Designing a minibinder against 6-carboxy-5,6,7,8-tetrahydropterin synthase

The target was 6-carboxy-5,6,7,8-tetrahydropterin synthase, an enzyme from the bacterium Liquorilactobacillus.

Target sequence: MSKLYRTYRIRSYVNASHAMRWENGTGEKHNHTWELICEIGINDEKMIIFNDIDKVIDGVTSYFSGKFLNDLPEFEDKNPSLENLTEILFKLFEAPLHEINASLIKLEVGESPTRFYAITSSLFFGEKQ

The site was a largely helical surface bordered by loops. At one end lay the target's Tyr63 and a loop bearing Leu72, Pro73 and Glu74. A helix carrying Lys91, Leu92, Glu94, Ala95, His98 and Glu99 crossed the middle, and Asn43, Asn101 and Leu123 marked the far end. The binder had 63 residues, arranged as two helices joined by a short loop.

Starting binder: NRPKTRAELLYDAYKAAMRLVEAEKERVEERGELSSEELRELARVATALFRLHMKEYARERRQ

All structures and binding outcomes described here came from computer prediction, not from experiment. Each candidate was made by mutating the baseline, meaning the best design up to that point, and was then compared with it. Mutations always refer to the binder.

1. L39G, in the second helix, was predicted to be very harmful. The binder's Leu39 had rested against the target's His98, and with glycine there the binder could no longer be placed reliably. Glycine has no side chain to cover a histidine ring and also tends to loosen helices, so either effect could have contributed. The starting design remained the baseline.

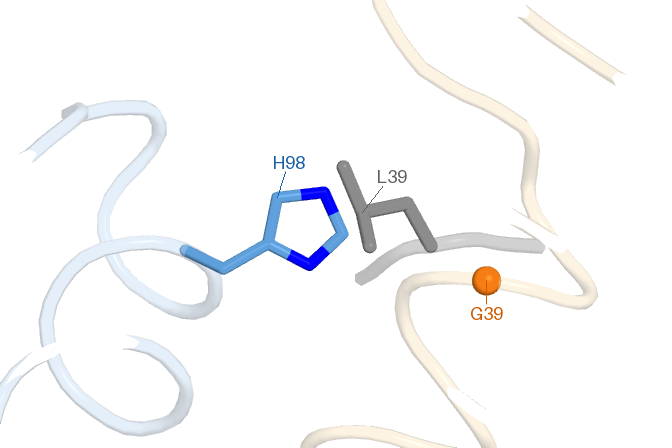
L39G near the target's His98, with the old side chain in gray, the new one in orange and target residues in blue, as in all the close-ups. Throughout, dashed lines are the polar contacts of just the one model drawn; the text goes by what most predictions agree on, which may be fewer bonds.

2. The combination of M18R, E37P and A48R was predicted to be very helpful. In the first helix, Met18 had only grazed the target's Lys91, Glu94 and Ala95, whereas Arg18 lay against Lys91. This brought like charges together, although arginine's long stem can still provide a packing surface. Positions 37 and 48, in the second helix, made no lasting target contact before or after. Proline often suits the start of a helix, so Pro37 may have helped the fold, but no single mutation could be credited. All three entered the baseline.

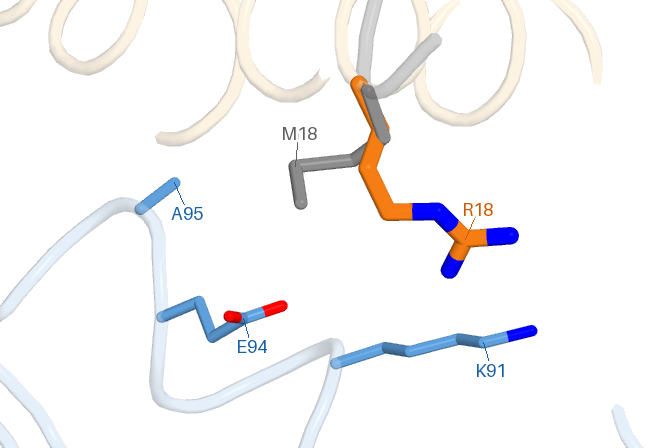
M18R beside the target's Lys91, Glu94 and Ala95.

3. Together, Y14W, A43T and M54V were predicted to be strongly harmful, and none was kept. In the baseline, the binder's Tyr14 hydrogen-bonded to the backbone of the target's Lys91 and touched Leu92. The binder's Ala43 sat against the target's Ala95 and His98, and its Met54 against Tyr63. The candidate had no dependable binding position. Tryptophan lacks tyrosine's hydroxyl, while threonine and valine branch close to the backbone and suit helices less well, so each mutation was a plausible cause.

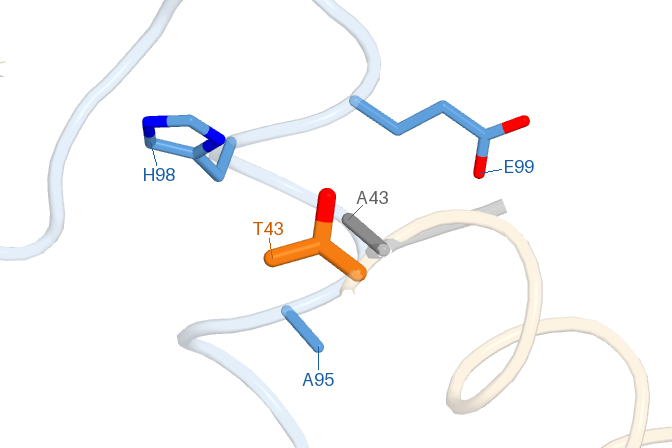
A43T with the target's Ala95, His98 and Glu99.

4. L9Q, in the first helix, was predicted to be harmless, leaving the design about level with the baseline. Neither leucine nor glutamine held a contact with the target, which probably explained why a polar side chain was tolerated. Elsewhere the binder's Ala43 picked up a contact with the target's Glu99, to no evident benefit. The mutation was not carried forward.

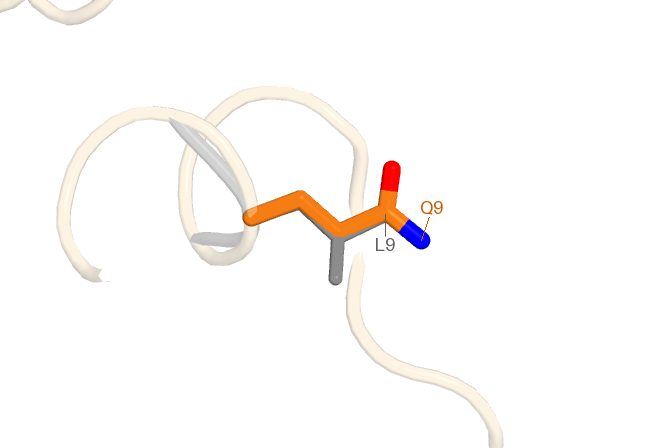
L9Q, with no target residue near enough to be drawn.

5. Removing a hydroxyl from the second helix with Y57F was predicted to be harmful. The binder's Tyr57 had lain against the target's Tyr63, Leu72 and Pro73, and phenylalanine kept Leu72 and Pro73 but lost Tyr63. Other contacts disappeared too, including the hydrogen bond from the binder's Tyr14 to the target's Lys91 backbone. The hydroxyl had no identified hydrogen bond of its own, but it may have helped seat the ring and, through it, the binder. Tyr57 stayed.

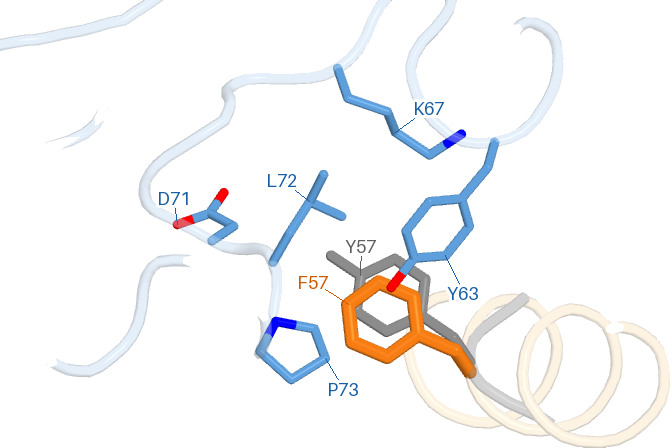
Y57F among the target's Tyr63, Lys67, Asp71, Leu72 and Pro73.

6. L20E, in the first helix, was also predicted to be harmful and was dropped. Neither side chain engaged the target, so the contacts did not explain the result. One possibility was that leucine supported the binder's own fold in a way that charged glutamate could not.

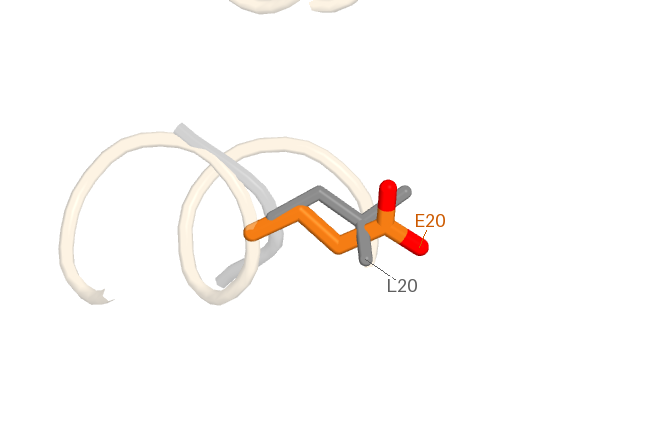
L20E, shown without target residues because none lay close enough.

7. In the loop between the helices, L34K was predicted to be harmful. The binder's Leu34 had touched both Asn43 and Leu123 of the target, and lysine retained only Asn43. The neighboring binder residue, Ser35, also lost its hydrogen bond to the target's Asn101. Leucine's nonpolar tip was probably the better partner for Leu123, and it was retained.

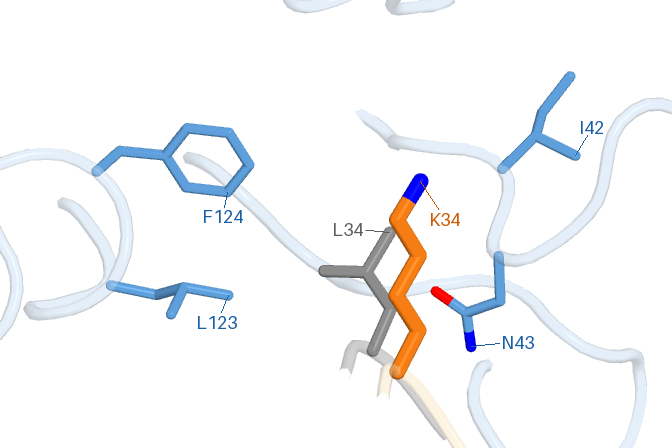
L34K with the target's Ile42, Asn43, Leu123 and Phe124.

8. A candidate carrying K25R, A43E and R44K was predicted to be severely harmful to binding. The binder's Lys25 had formed a salt bridge with the target's Glu94 and touched His98, its Ala43 had met Ala95 and His98, and its Arg44 had leaned on Glu99. No trustworthy complex emerged after the mutations. K25R and R44K preserved charge, whereas A43E put a larger, acidic group near the target's Glu99. That made A43E the natural suspect, though this candidate could not isolate it. The baseline stood.

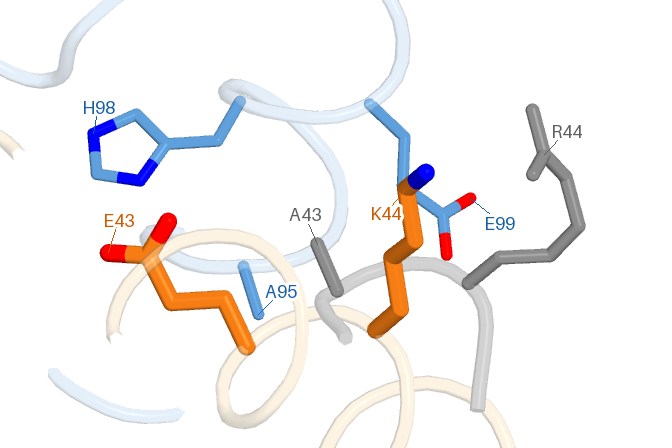
A43E and R44K facing the target's Ala95, His98 and Glu99.

9. K25Q, E29W and L34I were jointly predicted to be harmful. The binder's Gln25 gave up the salt bridge to the target's Glu94, while hydrogen-bonding to His98 and reaching Leu123. Trp29 lay against the target's Leu123 and bonded to its backbone, where Glu29 had only brushed the surface. Ile34 lost Leu123, as lysine had, suggesting that leucine's shape mattered as well as its nonpolar character. The binder's Tyr11 also parted from the target's Pro73. The new hydrogen bonds apparently did not offset the losses, and the set was discarded.

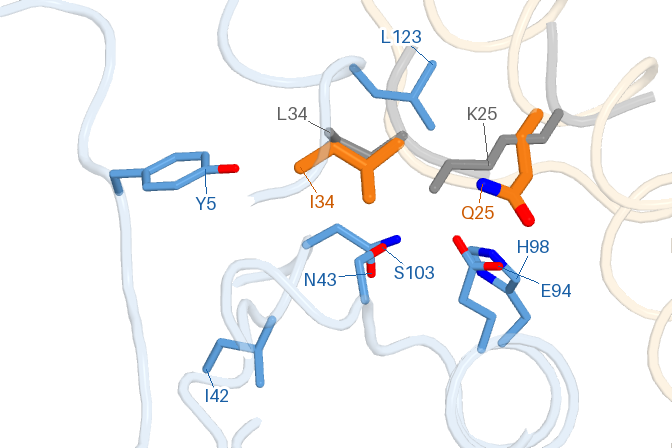
L34I and K25Q with the target's Tyr5, Ile42, Asn43, Glu94, His98, Ser103 and Leu123.

10. On its own, A43L was predicted to be very harmful. Leucine touched the target's Ala95 and His98 just as alanine had, but the interface shifted around it. The binder's Arg18 and Arg51 gained salt bridges to the target's Glu94 and Glu99, respectively, while its Tyr14 lost the bond to the Lys91 backbone and its Leu34 left the target's Asn43. A larger side chain probably wedged the helices out of their close fit, a reading consistent with the earlier threonine and glutamate candidates. Ala43 was kept.

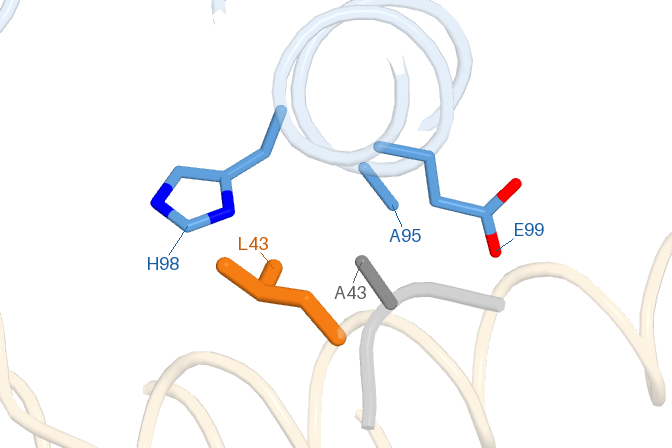
A43L against the target's Ala95, His98 and Glu99.

11. Introducing Y14V, R18E and M54W at once was predicted to be highly harmful, and the binder's position became uncertain. Valine could not reproduce Tyr14's hydrogen bond to the target's Lys91 backbone and offered less surface for Leu92. Tryptophan added considerable bulk where Met54 had met the target's Tyr63. Glu18 might have attracted the target's Lys91, but it might equally have been repelled by Glu94. These effects could not be separated, and none of the mutations was adopted.

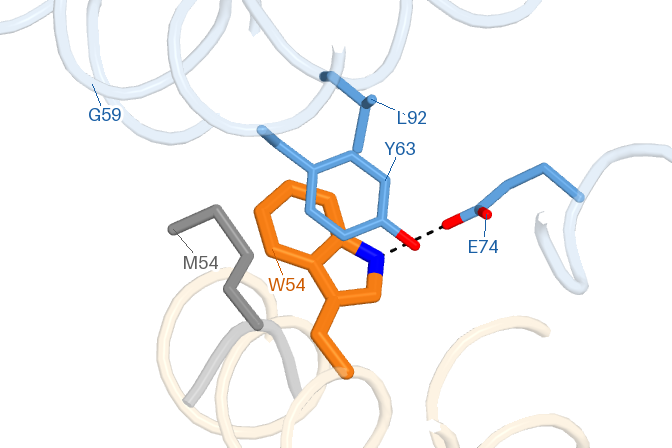
M54W with the target's Gly59, Tyr63, Glu74 and Leu92.

12. L39M was predicted to be harmful, though less so than glycine at the same position. Methionine preserved the contact with the target's His98, but the binder's Leu34 lost its hold on the target's Leu123. Leucine's compact, branched shape may have steadied this end of the binder better than a flexible chain did. The baseline kept Leu39.

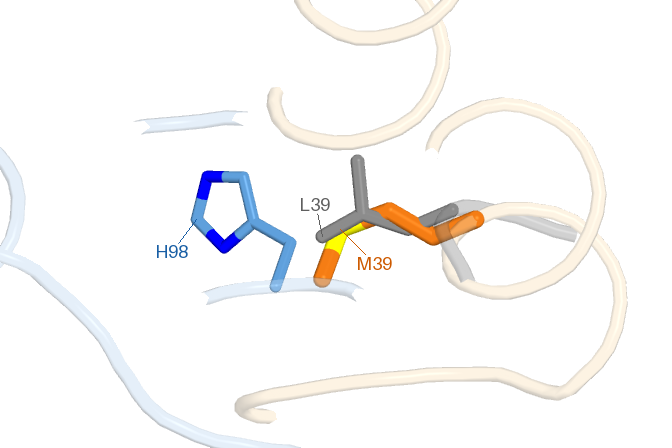
L39M next to the target's His98.

13. E8N, early in the first helix, was predicted to be harmful and was set aside. The binder's Glu8 had rested on the target's Pro73 despite the like charge of the target's Glu76 nearby. Asparagine removed that charge pairing but scarcely reached Pro73. New bonds from the binder's Tyr57 and Arg61 to the target's Asp71 did not compensate. Glutamate's extra length, or its greater preference for helices, may have outweighed the repulsion.

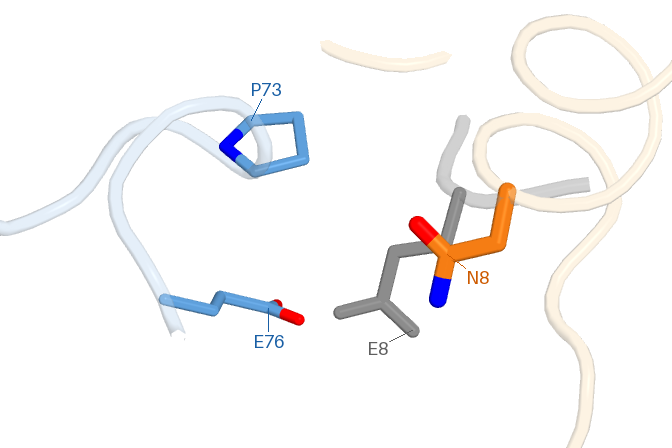
E8N near the target's Pro73 and Glu76.

14. For R18K, E26F and A46V together, the predicted effect was very harmful, with no reliable placement on the target. In the baseline, the binder's Arg18 lay against the target's Lys91, its Glu26 had no regular target partner, and its Ala46 just reached the target's Ala95. Valine may have crowded the same target helix that the binder's Ala43 faced, but the other mutations could also have been responsible. All three were left behind.

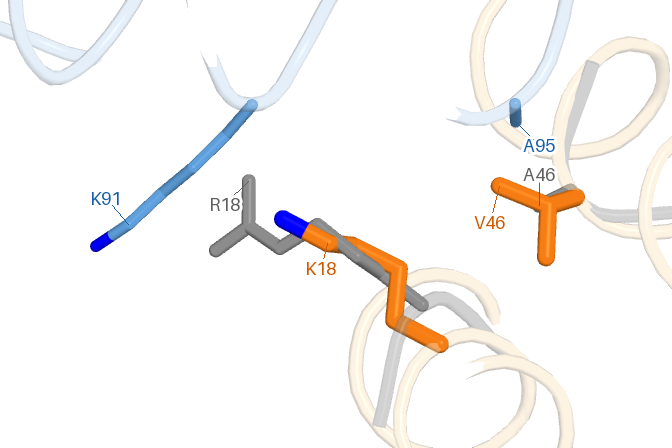
R18K and A46V with the target's Lys91 and Ala95.

15. M54Q, in the second helix, was predicted to be strongly harmful. Glutamine still touched the target's Tyr63 and added a hydrogen bond to the backbone of its Gly59, while the binder's Thr47 gained one to the target's Glu99. However, the binder's Glu8 and Leu34 lost the target's Pro73 and Leu123, at opposite ends of the site. Methionine, which is nonpolar, long and flexible, probably fitted against Tyr63 in a way that a polar amide did not. The valine and tryptophan candidates agreed with that reading without proving it. Met54 remained.

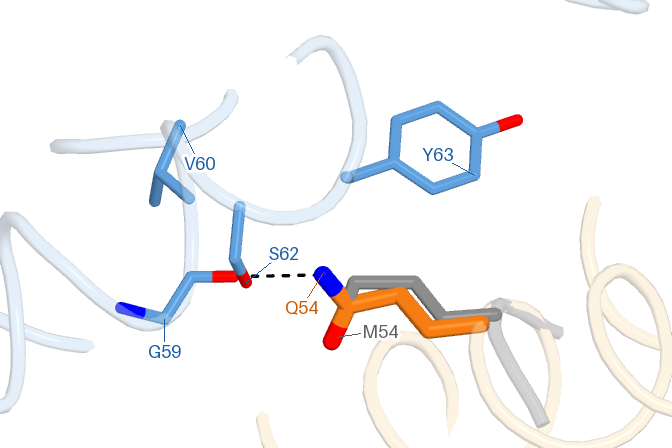
M54Q with the target's Gly59, Val60, Ser62 and Tyr63.

16. The trio E29S, F50Y and H53F was predicted to be very harmful. Like Glu29, the binder's Ser29 only skimmed the target's Ser122 and Leu123. Tyr50 hydrogen-bonded to the target's Glu74 and kept Leu92, but lost Phe50's contact with Tyr63. Phe53 still lay against the target's Tyr63 and Pro73, yet could not make His53's hydrogen bonds to Tyr63 and Glu74. The binder's Tyr14 again lost its bond to the target's Lys91. Moving the polar group from one ring to another probably upset the fit, although no mutation was tested alone. The baseline was unchanged.

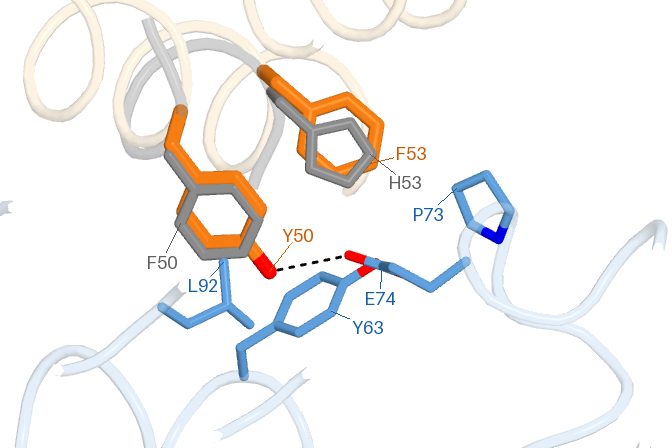
H53F and F50Y among the target's Tyr63, Pro73, Glu74 and Leu92.

17. L39P was predicted to be severely harmful and was not kept. Leu39 had covered the target's His98, and the proline variant gave no convincing bound structure. Proline has little reach and lacks the backbone NH used in helical hydrogen bonding. Taken with glycine and methionine, it suggested that this position needed both helix support and a well-shaped nonpolar side chain.

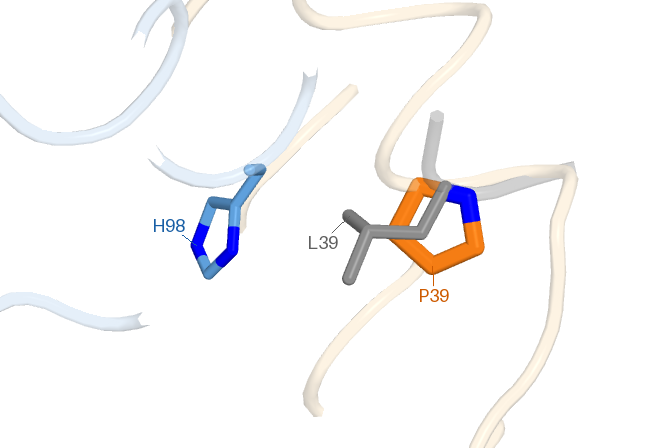
L39P near the target's His98, with the variant overlaid on the earlier design's pose.

18. R61Q, near the end of the second helix, was predicted to be helpful and joined the baseline. The binder's Arg61 had hydrogen-bonded to the backbone of the target's Asp71, whereas glutamine made no lasting target contact. The contacts therefore did not explain the gain, although they suggested that this peripheral bond was dispensable.

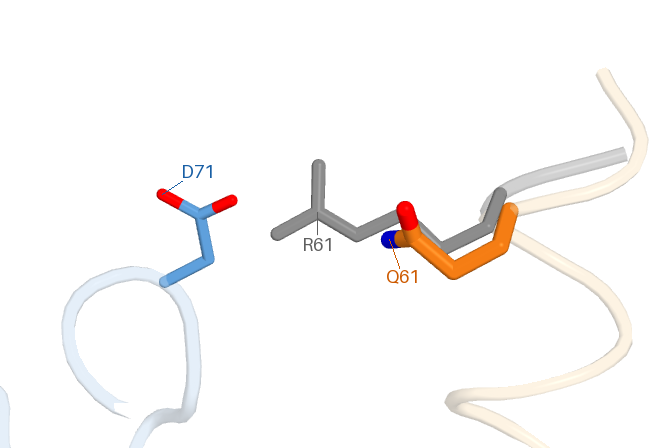
R61Q near the target's Asp71.

Candidate 18 was the best design overall, carrying M18R, E37P, A48R and R61Q. Its modelled interface was confident, and its predicted binding was far better than that of the starting design.

Final binder: NRPKTRAELLYDAYKAARRLVEAEKERVEERGELSSPELRELARVATRLFRLHMKEYAREQRQ

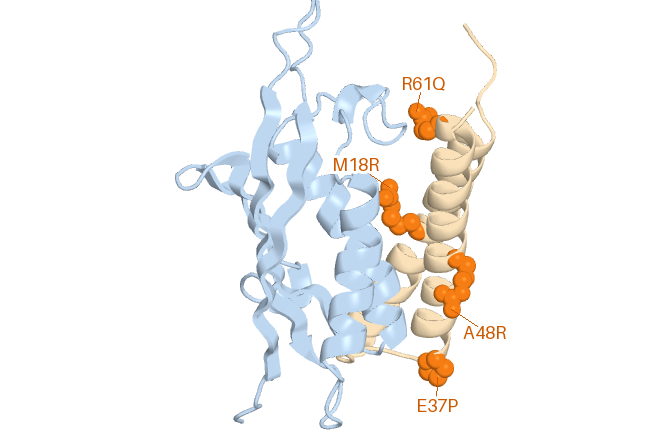
The whole final complex, with the target in pale blue, the binder in pale orange and side chains that differ from the start as orange spheres.

Around the target's Tyr63 and Pro73, the predictions favored a nonpolar Met54, a Tyr57 with its hydroxyl intact and a Glu8 long enough to reach the proline. The binder's Tyr11, Phe50 and His53 completed this patch, with His53 supplying hydrogen bonds to the target's Tyr63 and Glu74. Along the target's central helix, the predictions favored a small alanine at binder position 43 and a leucine at 39, both against His98. The best design also kept Tyr14 bonded to the target's Lys91 backbone, Arg18 against Lys91 and Lys25 paired with Glu94. At the far end, Leu34 was the preferred partner for the target's Asn43 and Leu123. Support for binder positions 14, 18, 25, 50 and 53 was less direct, since they were only mutated in groups.

The predictions argued against bulk at binder position 43, glycine, proline or even methionine at 39, a polar amide at 54, lysine at 34 and glutamate in place of Leu20. They favored preserving close fit across the whole site over adding hydrogen bonds or salt bridges at its expense.